# Designing a minibinder against rubrerythrin

The target is bacterial rubrerythrin: MGKLKGTETEKNLLAAFAGESQARSRYTYFASVAKKEGYEQIRAIFQETADNELEHAKRFFKLLEGGEVEIQASYPAGMIGNTAQNLEAAAEGELLEWGTIYKEAAEVARNEGFEHVAVQFEEIAKVEMQHETRFRKLLDNLKSGKVFKRDEKVAWHCRNCGYVLESKSAPSKCPACDHPQAYFQLKPVNY

The starting binder is: SDDEDEDRFLKGLAFAVFLIGQKPNGGVIKIKPKDYSKSLSTEEMIDEFDLDDESKEKFRKYMS

A model of the two together, with the target as the first chain:
């Protein structure tokens, strides 16, 4: 395996570390906005995604061969809006990463002889594609009024205490723990 | 453990990159092998990353 220092792949790894670090922190702020706006499921998903991005940042950094490096960062001011704007921005950012940035970085890494780095860009890109998909579904639900209401009776789950009830609309307050509608989501079945 | 110290260092570095990116012209952080190879306290990270006064307080709160 050739020397990484001074290659375009090294530059791409440092840029990826910076980009993942920026996304991680942006999503933490987006989570705070979602909480304030009454969307606890969306808050939790932004935080989970932020945690994923930190793991990706750590992975990219660990692929570096050491020595002194510089990390350049630039982040547009005013990118934090309401939850719908934030979901759209997050989805667009994830699309740019998996569809362009990491795809091209993988090609460069292969061309420079760093197959293991190319594979990492490709595998992480697959995760970013799933992040985009989830953000767009949440955005669609929010824009169409389906965060707390559905056309049919469905099982609603209180994120605070676990209470479940079937209805078209999540209740205004949880009958068990008195927490507000903000804490309801469709009952997950992930087991 | 060394894994926990490395994770804490990278958590701090990632947040510092975010903080300098918030500046109108962005910024640069330089990492030297000696800093990566040892456990740094929050204040040592602040000094090493050369954070400005506004960023120092945000960094301290984040790492606490």
């Amino acid at each position: 395996m050739g020397k990484l220092k001074g290659t375009e792949t090294e530059k791409n790894l440092l840029a990826a570390f910076a980009g993942e670090s920026q996304a991680r922190s942006r999503y933490t702020y987006f989570a705070s906005v979602a909480k304030k706006e009454g969307y606890e499921q969306i808050r939790a998903i932004f935080q989970e995604t932020a945690d994923n991005e930190l793991e990706h940042a750590k992975r990219f950094f660990k692929l570096l061969e050491g020595g002194e490096v510089e990390i350049q960062a630039s982040y547009p001011a005013g990118m934090i809006g309401n939850t719908a704007q934030n979901l759209e921005a997050a989805a667009e950012g994830e699309l740019l990463e998996w569809g362009t940035i990491y795809k091209e970085a993988a090609e460069v890494a292969r061309n420079e002889g760093f197959e293991h780095v190319a594979v990492q860009f490709e595998e992480i890109a697959k995760v970013e594609m799933q992040h985009e998909t989830r953000f767009r579904k949440l955005l669609d639900n929010l824009k169409s009024g389906k965060v707390f209401k559905r056309d049919e009776k469905v099982a609603w789950h209180c994120r605070n205490c676990g209470y479940v009830l079937e209805s078209k609309s999540a209740p205004s307050k949880c009958p068990a723990c008195d927490h507000p509608q903000a804490y309801f989501q469709l009952k997950p079945v992930n087991y | 453990s060394d894994d926990e110290d490395e994770d804490r260092f990278l958590k701090g570095l990632a947040f510092a990159v975010f903080l300098i990116g918030q500046k109108p012209n962005g910024g640069v952080i330089k990492i030297k092998p000696k800093d990566y190879s040892k456990s740094l306290s929050t204040e040592e990270m602040i000094d090493e990353f050369d954070l400005d006064d506004e960023s120092k307080e945000k960094f301290r709160k984040y790492m606490s």

All structures and effects described here are computed predictions, with each design judged at its modelled interface rather than measured.

## The first helix and the target's helical face

Round 1 tries F18L+G21F+V28F+Y36W, which is predicted to be severely damaging. No reliable pose emerges, so only the old contacts offer clues. The binder's Phe18 lies against target Ser25, Arg26 and Tyr29, and its Gly21 makes a backbone hydrogen bond to target Tyr75. A phenyl ring may not fit where that glycine sits. The starting design remains the running best.

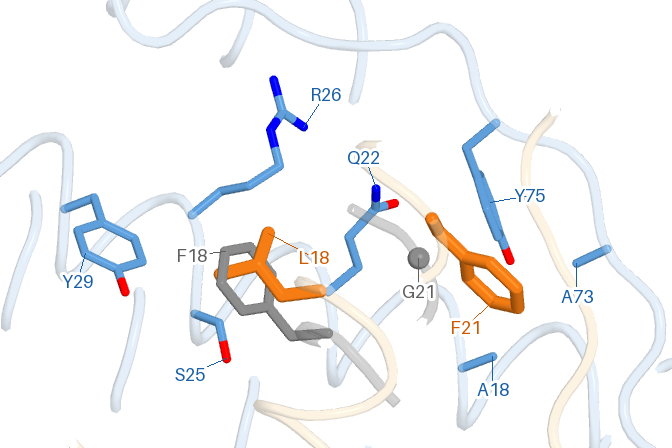
F18L and G21F near target Ser25, Tyr29 and Tyr75, with old side chains in gray, new ones in orange and target residues in blue. Dashes in these pictures mark polar contacts in a single prediction; some don't hold up in repeat predictions, and the text doesn't count them.

With K11E+K34R in round 2, predicted affinity increases, and both mutations are kept. The binder's Lys11 only grazes target Arg24 and Leu54, whereas Glu11 forms a salt bridge with the arginine and rests against the leucine. Removing a positive charge near Arg24 plausibly helps, as binder position 34 makes no lasting contact with either side chain.

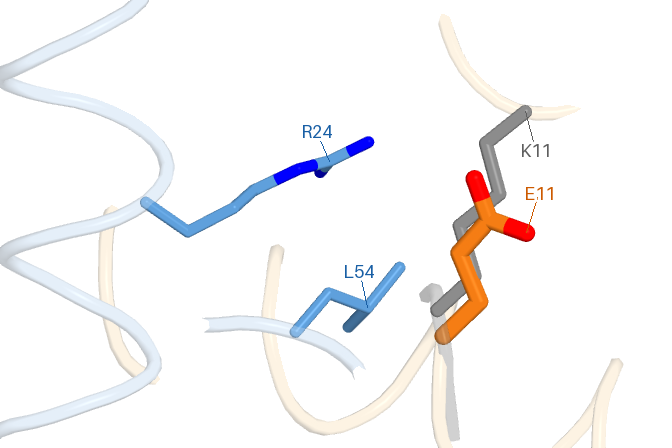
K11E beside target Arg24 and Leu54.

Round 3, L13F+F15Y+Q22W+G27P, sharply decreases predicted affinity and leaves no trustworthy pose. The binder's Leu13 sits among target Phe17, Phe61 and Ile71, where a ring could be too bulky. Its Gly27 pairs with the backbone of target Ala73, and proline, lacking an amide hydrogen, could disrupt that pairing.

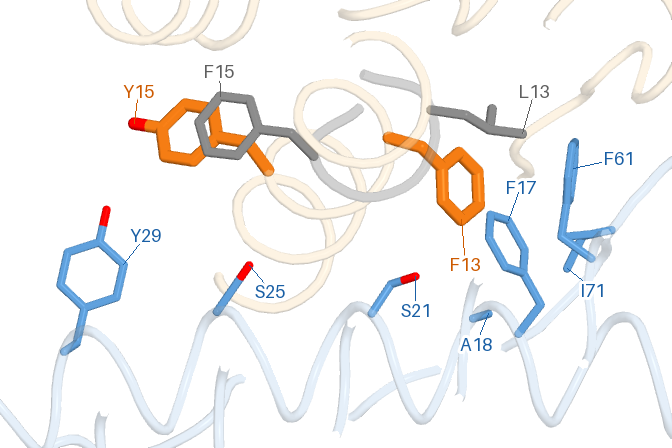
L13F and F15Y with target Phe17, Ser25, Phe61 and Ile71.

In round 4, L10I+E11Q+F18A+P33I is predicted to be advantageous and becomes the running best. The binder's Ile10 keeps the leucine's contacts with target Lys58, Phe61 and Lys62 and adds Phe17. In the binder's loop, Ile33 reaches target Leu64, Gly66 and Val69 and makes a backbone hydrogen bond to Gly67, probably through the amide hydrogen that proline lacks. Meanwhile, Gln11 gives up the salt bridge and Ala18 most of the ring's packing, so neither feature seems essential. The binder's Gln22 now meets target Tyr29.

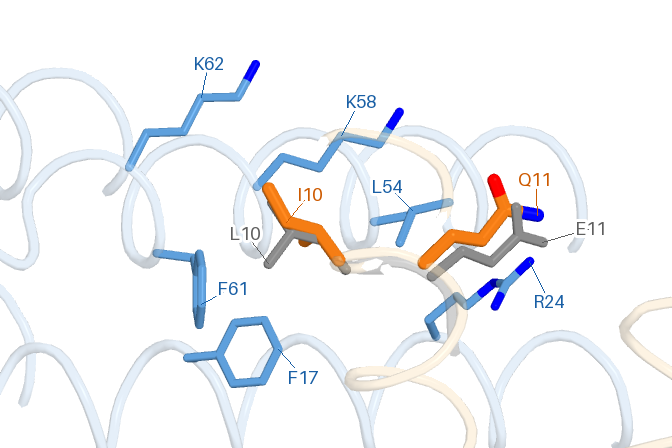
L10I and E11Q among target Phe17, Arg24, Leu54 and Phe61.

## The turn and the hydrophobic patch

Predicted affinity decreases steeply in round 5, with Q22H+K23R+G26T+G27L, and the binder cannot be placed with confidence. Its Gln22 hydrogen-bonds to target Ser25 and Tyr29, which histidine may not reproduce. Its Gly26 and Gly27 lead into the strand that pairs with target Ala73, and larger residues might strain that turn.

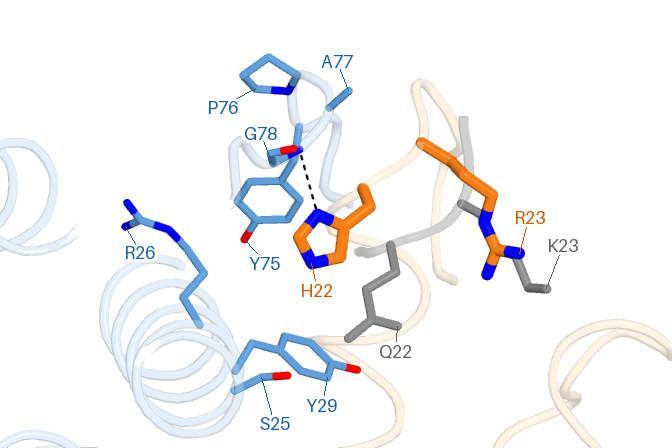
Q22H and K23R near target Ser25, Tyr29 and Tyr75.

Round 6 brings E6Q+F9Y+L13I+K23R, a set predicted to be highly damaging. The binder's Ile13 still touches target Phe17 and Phe61 but loses Ile71, while Tyr9 and Arg23 lose the faint contacts of their predecessors. Leucine's shape may matter here, although the binder's Ile29 and Ile31 pick up target Ile71, and these small shifts hardly explain so large a drop.

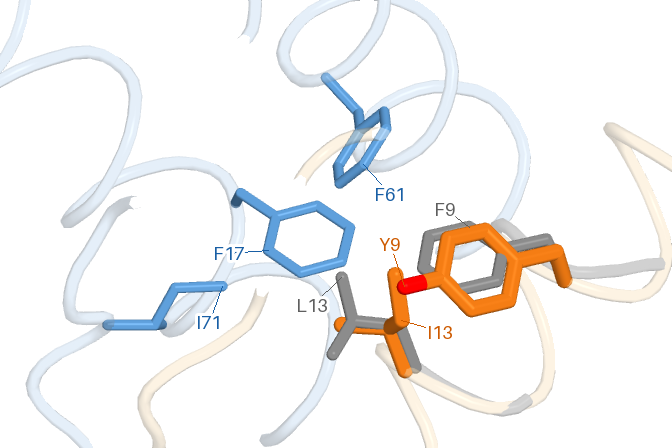
L13I and F9Y beside target Phe17, Phe61 and Ile71.

For E6Q+D7Q+L13V+K32R, in round 7, predicted affinity also decreases greatly. There is no dependable pose to inspect. Valine at binder position 13 may be too short to span the hydrophobic patch, and a neutral Gln7 cannot keep the aspartate's salt bridge with target Lys62.

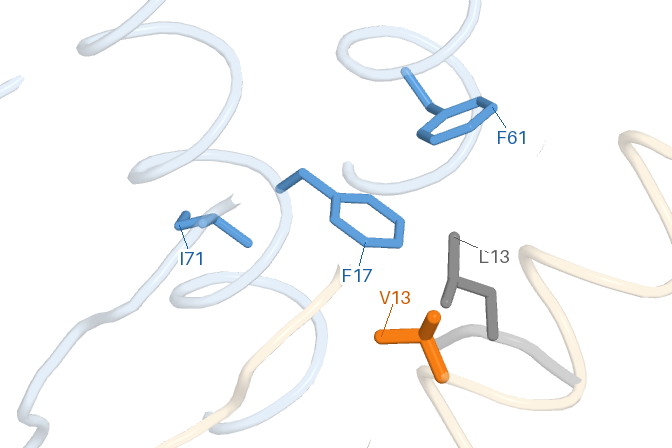
L13V facing target Phe17, Phe61 and Ile71.

Round 8 combines E6D+I10A+G21M+K30Q and is predicted to be very damaging, with the pose again uncertain. Alanine would remove much of the binder's Ile10 packing against target Phe17 and Phe61, and Gln30 would forfeit a salt bridge with target Glu70. As in round 1, a large residue replaces the binder's Gly21, where space may be scarce.

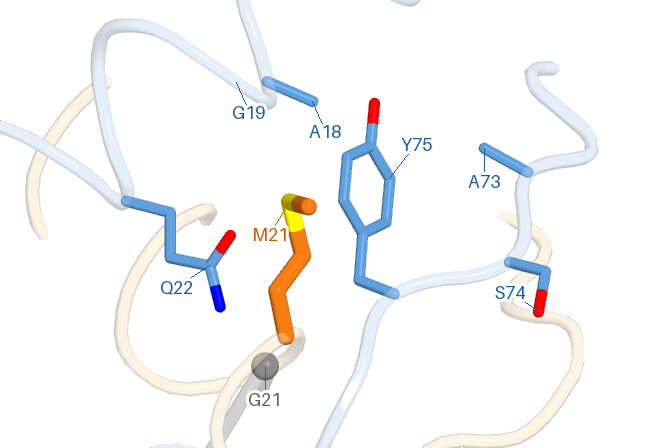
G21M near target Gln22, Ala73, Ser74 and Tyr75.

## The paired strands and the flanking helices

In round 9, D7A+V17D+K23N+I31P causes a large decrease in predicted affinity and yields no convincing complex. The binder's Val17 nestles against target Ala18, Ser21 and Ile71, a poor place to bury a charge. Proline at binder position 31 would probably also disturb the backbone pairing with target Val69.

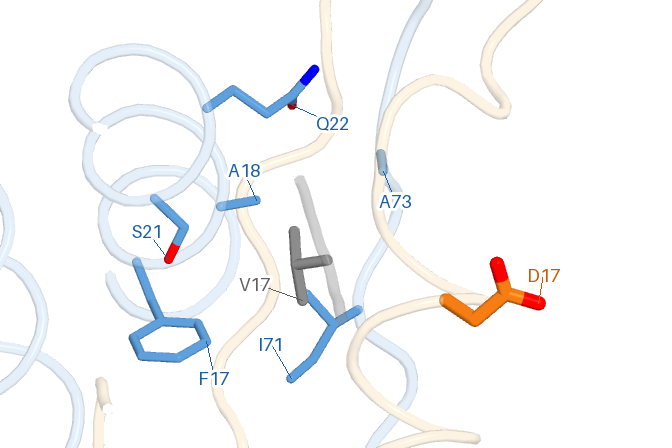
V17D, with the variant laid onto the earlier pose, near target Ala18, Ser21 and Ile71.

D7L+Q11L+V28I+Y62R, in round 10, is predicted to be damaging. The binder's Tyr62 hydrogen-bonds to target Arg24, whereas Arg62 brings a like charge close to it, a likely penalty. Leu7 loses the salt bridge with target Lys62, though the binder's Glu6 takes it over. Leu11 keeps its contact with target Leu54, and Ile28 shifts from target Glu70 to Gln72.

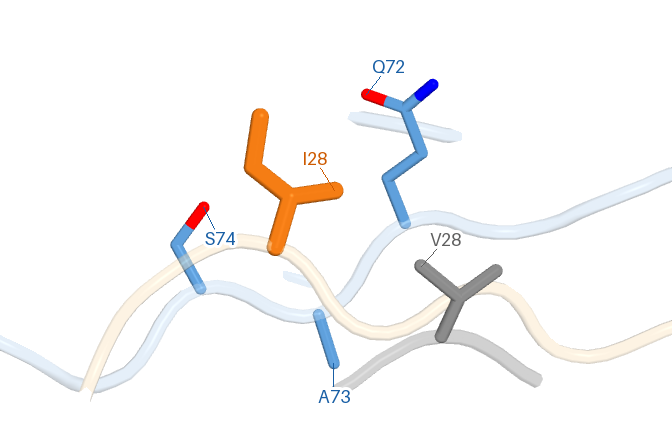
V28I, with the old binder laid onto the new pose, beside target Gln72, Ala73 and Ser74.

Round 11 tests D7I+F9Y+V17S+A18L, and predicted affinity decreases drastically, with no credible pose. The binder again loses its acidic Asp7 and receives a polar residue at position 17. Together with round 9, this suggests that the surface around target Ala18 and Ile71 prefers a nonpolar partner, though neither round isolates it.

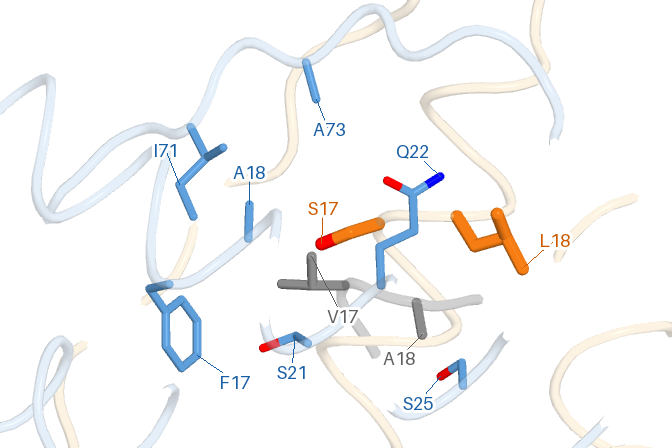
V17S and A18L facing target Ala18, Ser21, Ser25 and Ile71.

Round 12, A14M+Q22E+K32L+Y62F, is predicted to be strongly damaging. In the running best, Ala14 touches target Phe17, Gln22 bonds to target Ser25 and Tyr29, and Lys32 lies against target Glu68. Phe62 lacks the hydroxyl that probably bonds to target Arg24, but without a reliable pose, the loss cannot be assigned to any one mutation.

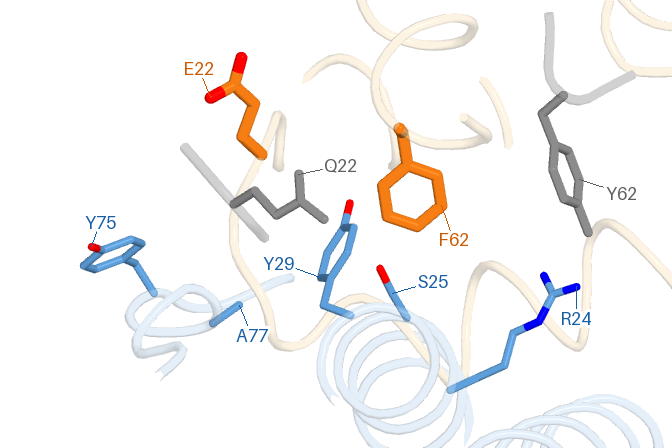
Q22E and Y62F, with the variant laid onto the earlier pose, near target Arg24, Ser25 and Tyr29.

## Around target Phe17, Phe61 and the Gly67 loop

With I10M+A14S+I31Y+I33Y in round 13, predicted affinity decreases. Both new binder tyrosines keep their backbone hydrogen bonds, but Tyr31 loses the isoleucine's packing on target Phe61 and Val69, and Tyr33 loses Leu64 and Val69. That thinner packing may outweigh what is gained: Ser14 hydrogen-bonds to target Ser21, while Met10 trades target Lys62 for Leu54.

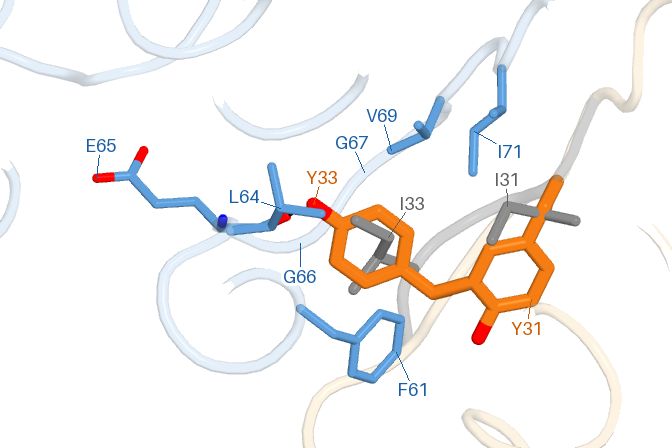
I33Y and I31Y beside target Phe61, Leu64, Gly67 and Val69.

Round 14 introduces L13M+K23W+I33F+Y62D, and the predicted damage is severe. The contacts explain little of it: the binder's Phe33 adds packing on target Phe61, and Asp62 forms a salt bridge with target Arg24. Trp23 makes no stable contact. One clue is that Met13, like Ile13 earlier, fails to reach target Ile71.

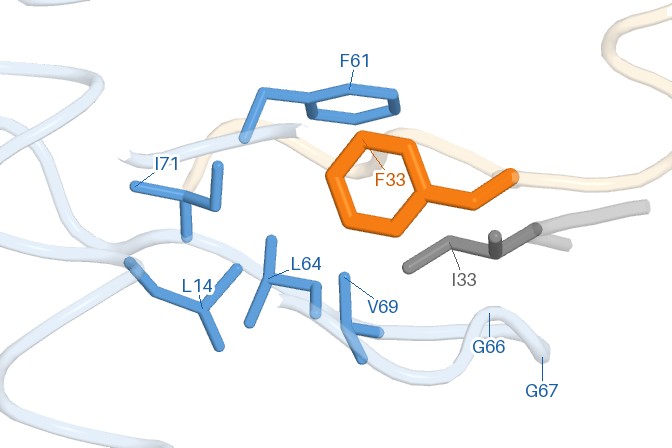
I33F among target Phe61, Leu64, Gly66 and Val69.

Predicted affinity decreases heavily for A14T+A18T+K23M+G26F in round 15, and the pose is unresolved. The binder's Ala14 faces target Phe17 and its Ala18 skims target Ser21, Gln22 and Ser25. Branched threonines suit a helix less well and could crowd this face, while replacing Gly26 may distort the binder's turn.

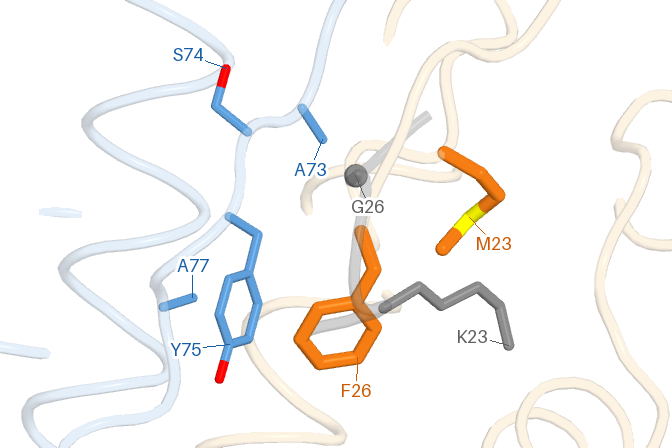
G26F and K23M, with the variant laid onto the earlier pose, near target Ala73, Ser74 and Tyr75.

In round 16, A14M+Q22E+N25G+I31L is predicted to be advantageous, and all four mutations are kept. Where the binder's Ala14 touches only target Phe17, Met14 also reaches Ser21, Arg24, Leu54 and Ala57, apparently filling space between the target's helices. Glu22 retains the hydrogen bond to target Tyr29, and Gly25 brushes target Tyr75. Leu31 keeps its pairing with target Val69 and trades Phe61 for Ile71. Since A14M+Q22E also appears in round 12, the accompanying mutations matter: either K32L+Y62F is harmful, N25G+I31L is helpful, or both.

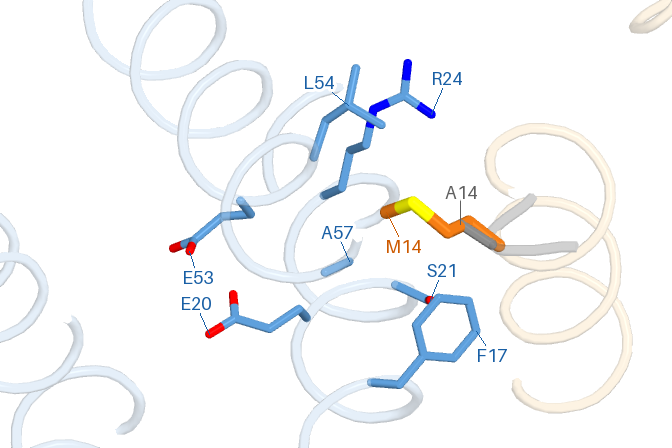
A14M among target Phe17, Ser21, Arg24, Leu54 and Ala57.

## What the target asks of a binder

The round 16 design is the best overall, with a confidently modelled interface and predicted affinity far above that of the start. It carries L10I+K11Q+A14M+F18A+Q22E+N25G+I31L+P33I+K34R.

Its sequence is: SDDEDEDRFIQGLMFAVALIGEKPGGGVIKLKIRDYSKSLSTEEMIDEFDLDDESKEKFRKYMS

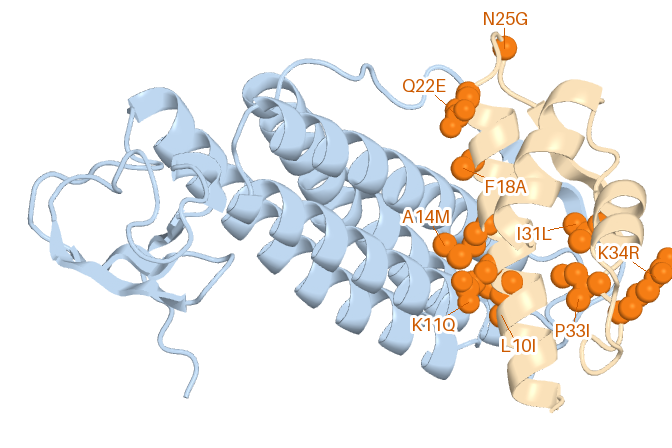
The final complex, with the target in pale blue, the binder in pale orange and side chains that differ from the start as orange spheres.

Because mutations always come in groups, preferences at single positions are inferences. The predictions favor a nonpolar face on the binder's first helix, with Ile10, Leu13, Met14 and Val17 covering the target's Phe17, Phe61, Ile71 and Leu54. They also favor continuous backbone pairing from binder positions 27, 29, 31 and 33 to target Ala73, Ile71, Val69 and Gly67, with aliphatic side chains at 31 and 33. At the rim, the best design has Asp7 near target Lys58, Glu22 bonded to target Tyr29, and Tyr62 bonded to target Arg24.

The predictions disfavor sets that replace the binder's Leu13, make position 17 polar, enlarge Gly21, Gly26 or Gly27, put proline in the pairing strand, or place a positive charge beside target Arg24. Every set that changes the binder's Asp7 or Tyr62 also fares worse, as does every set that changes Lys23, despite its slight contact with the target.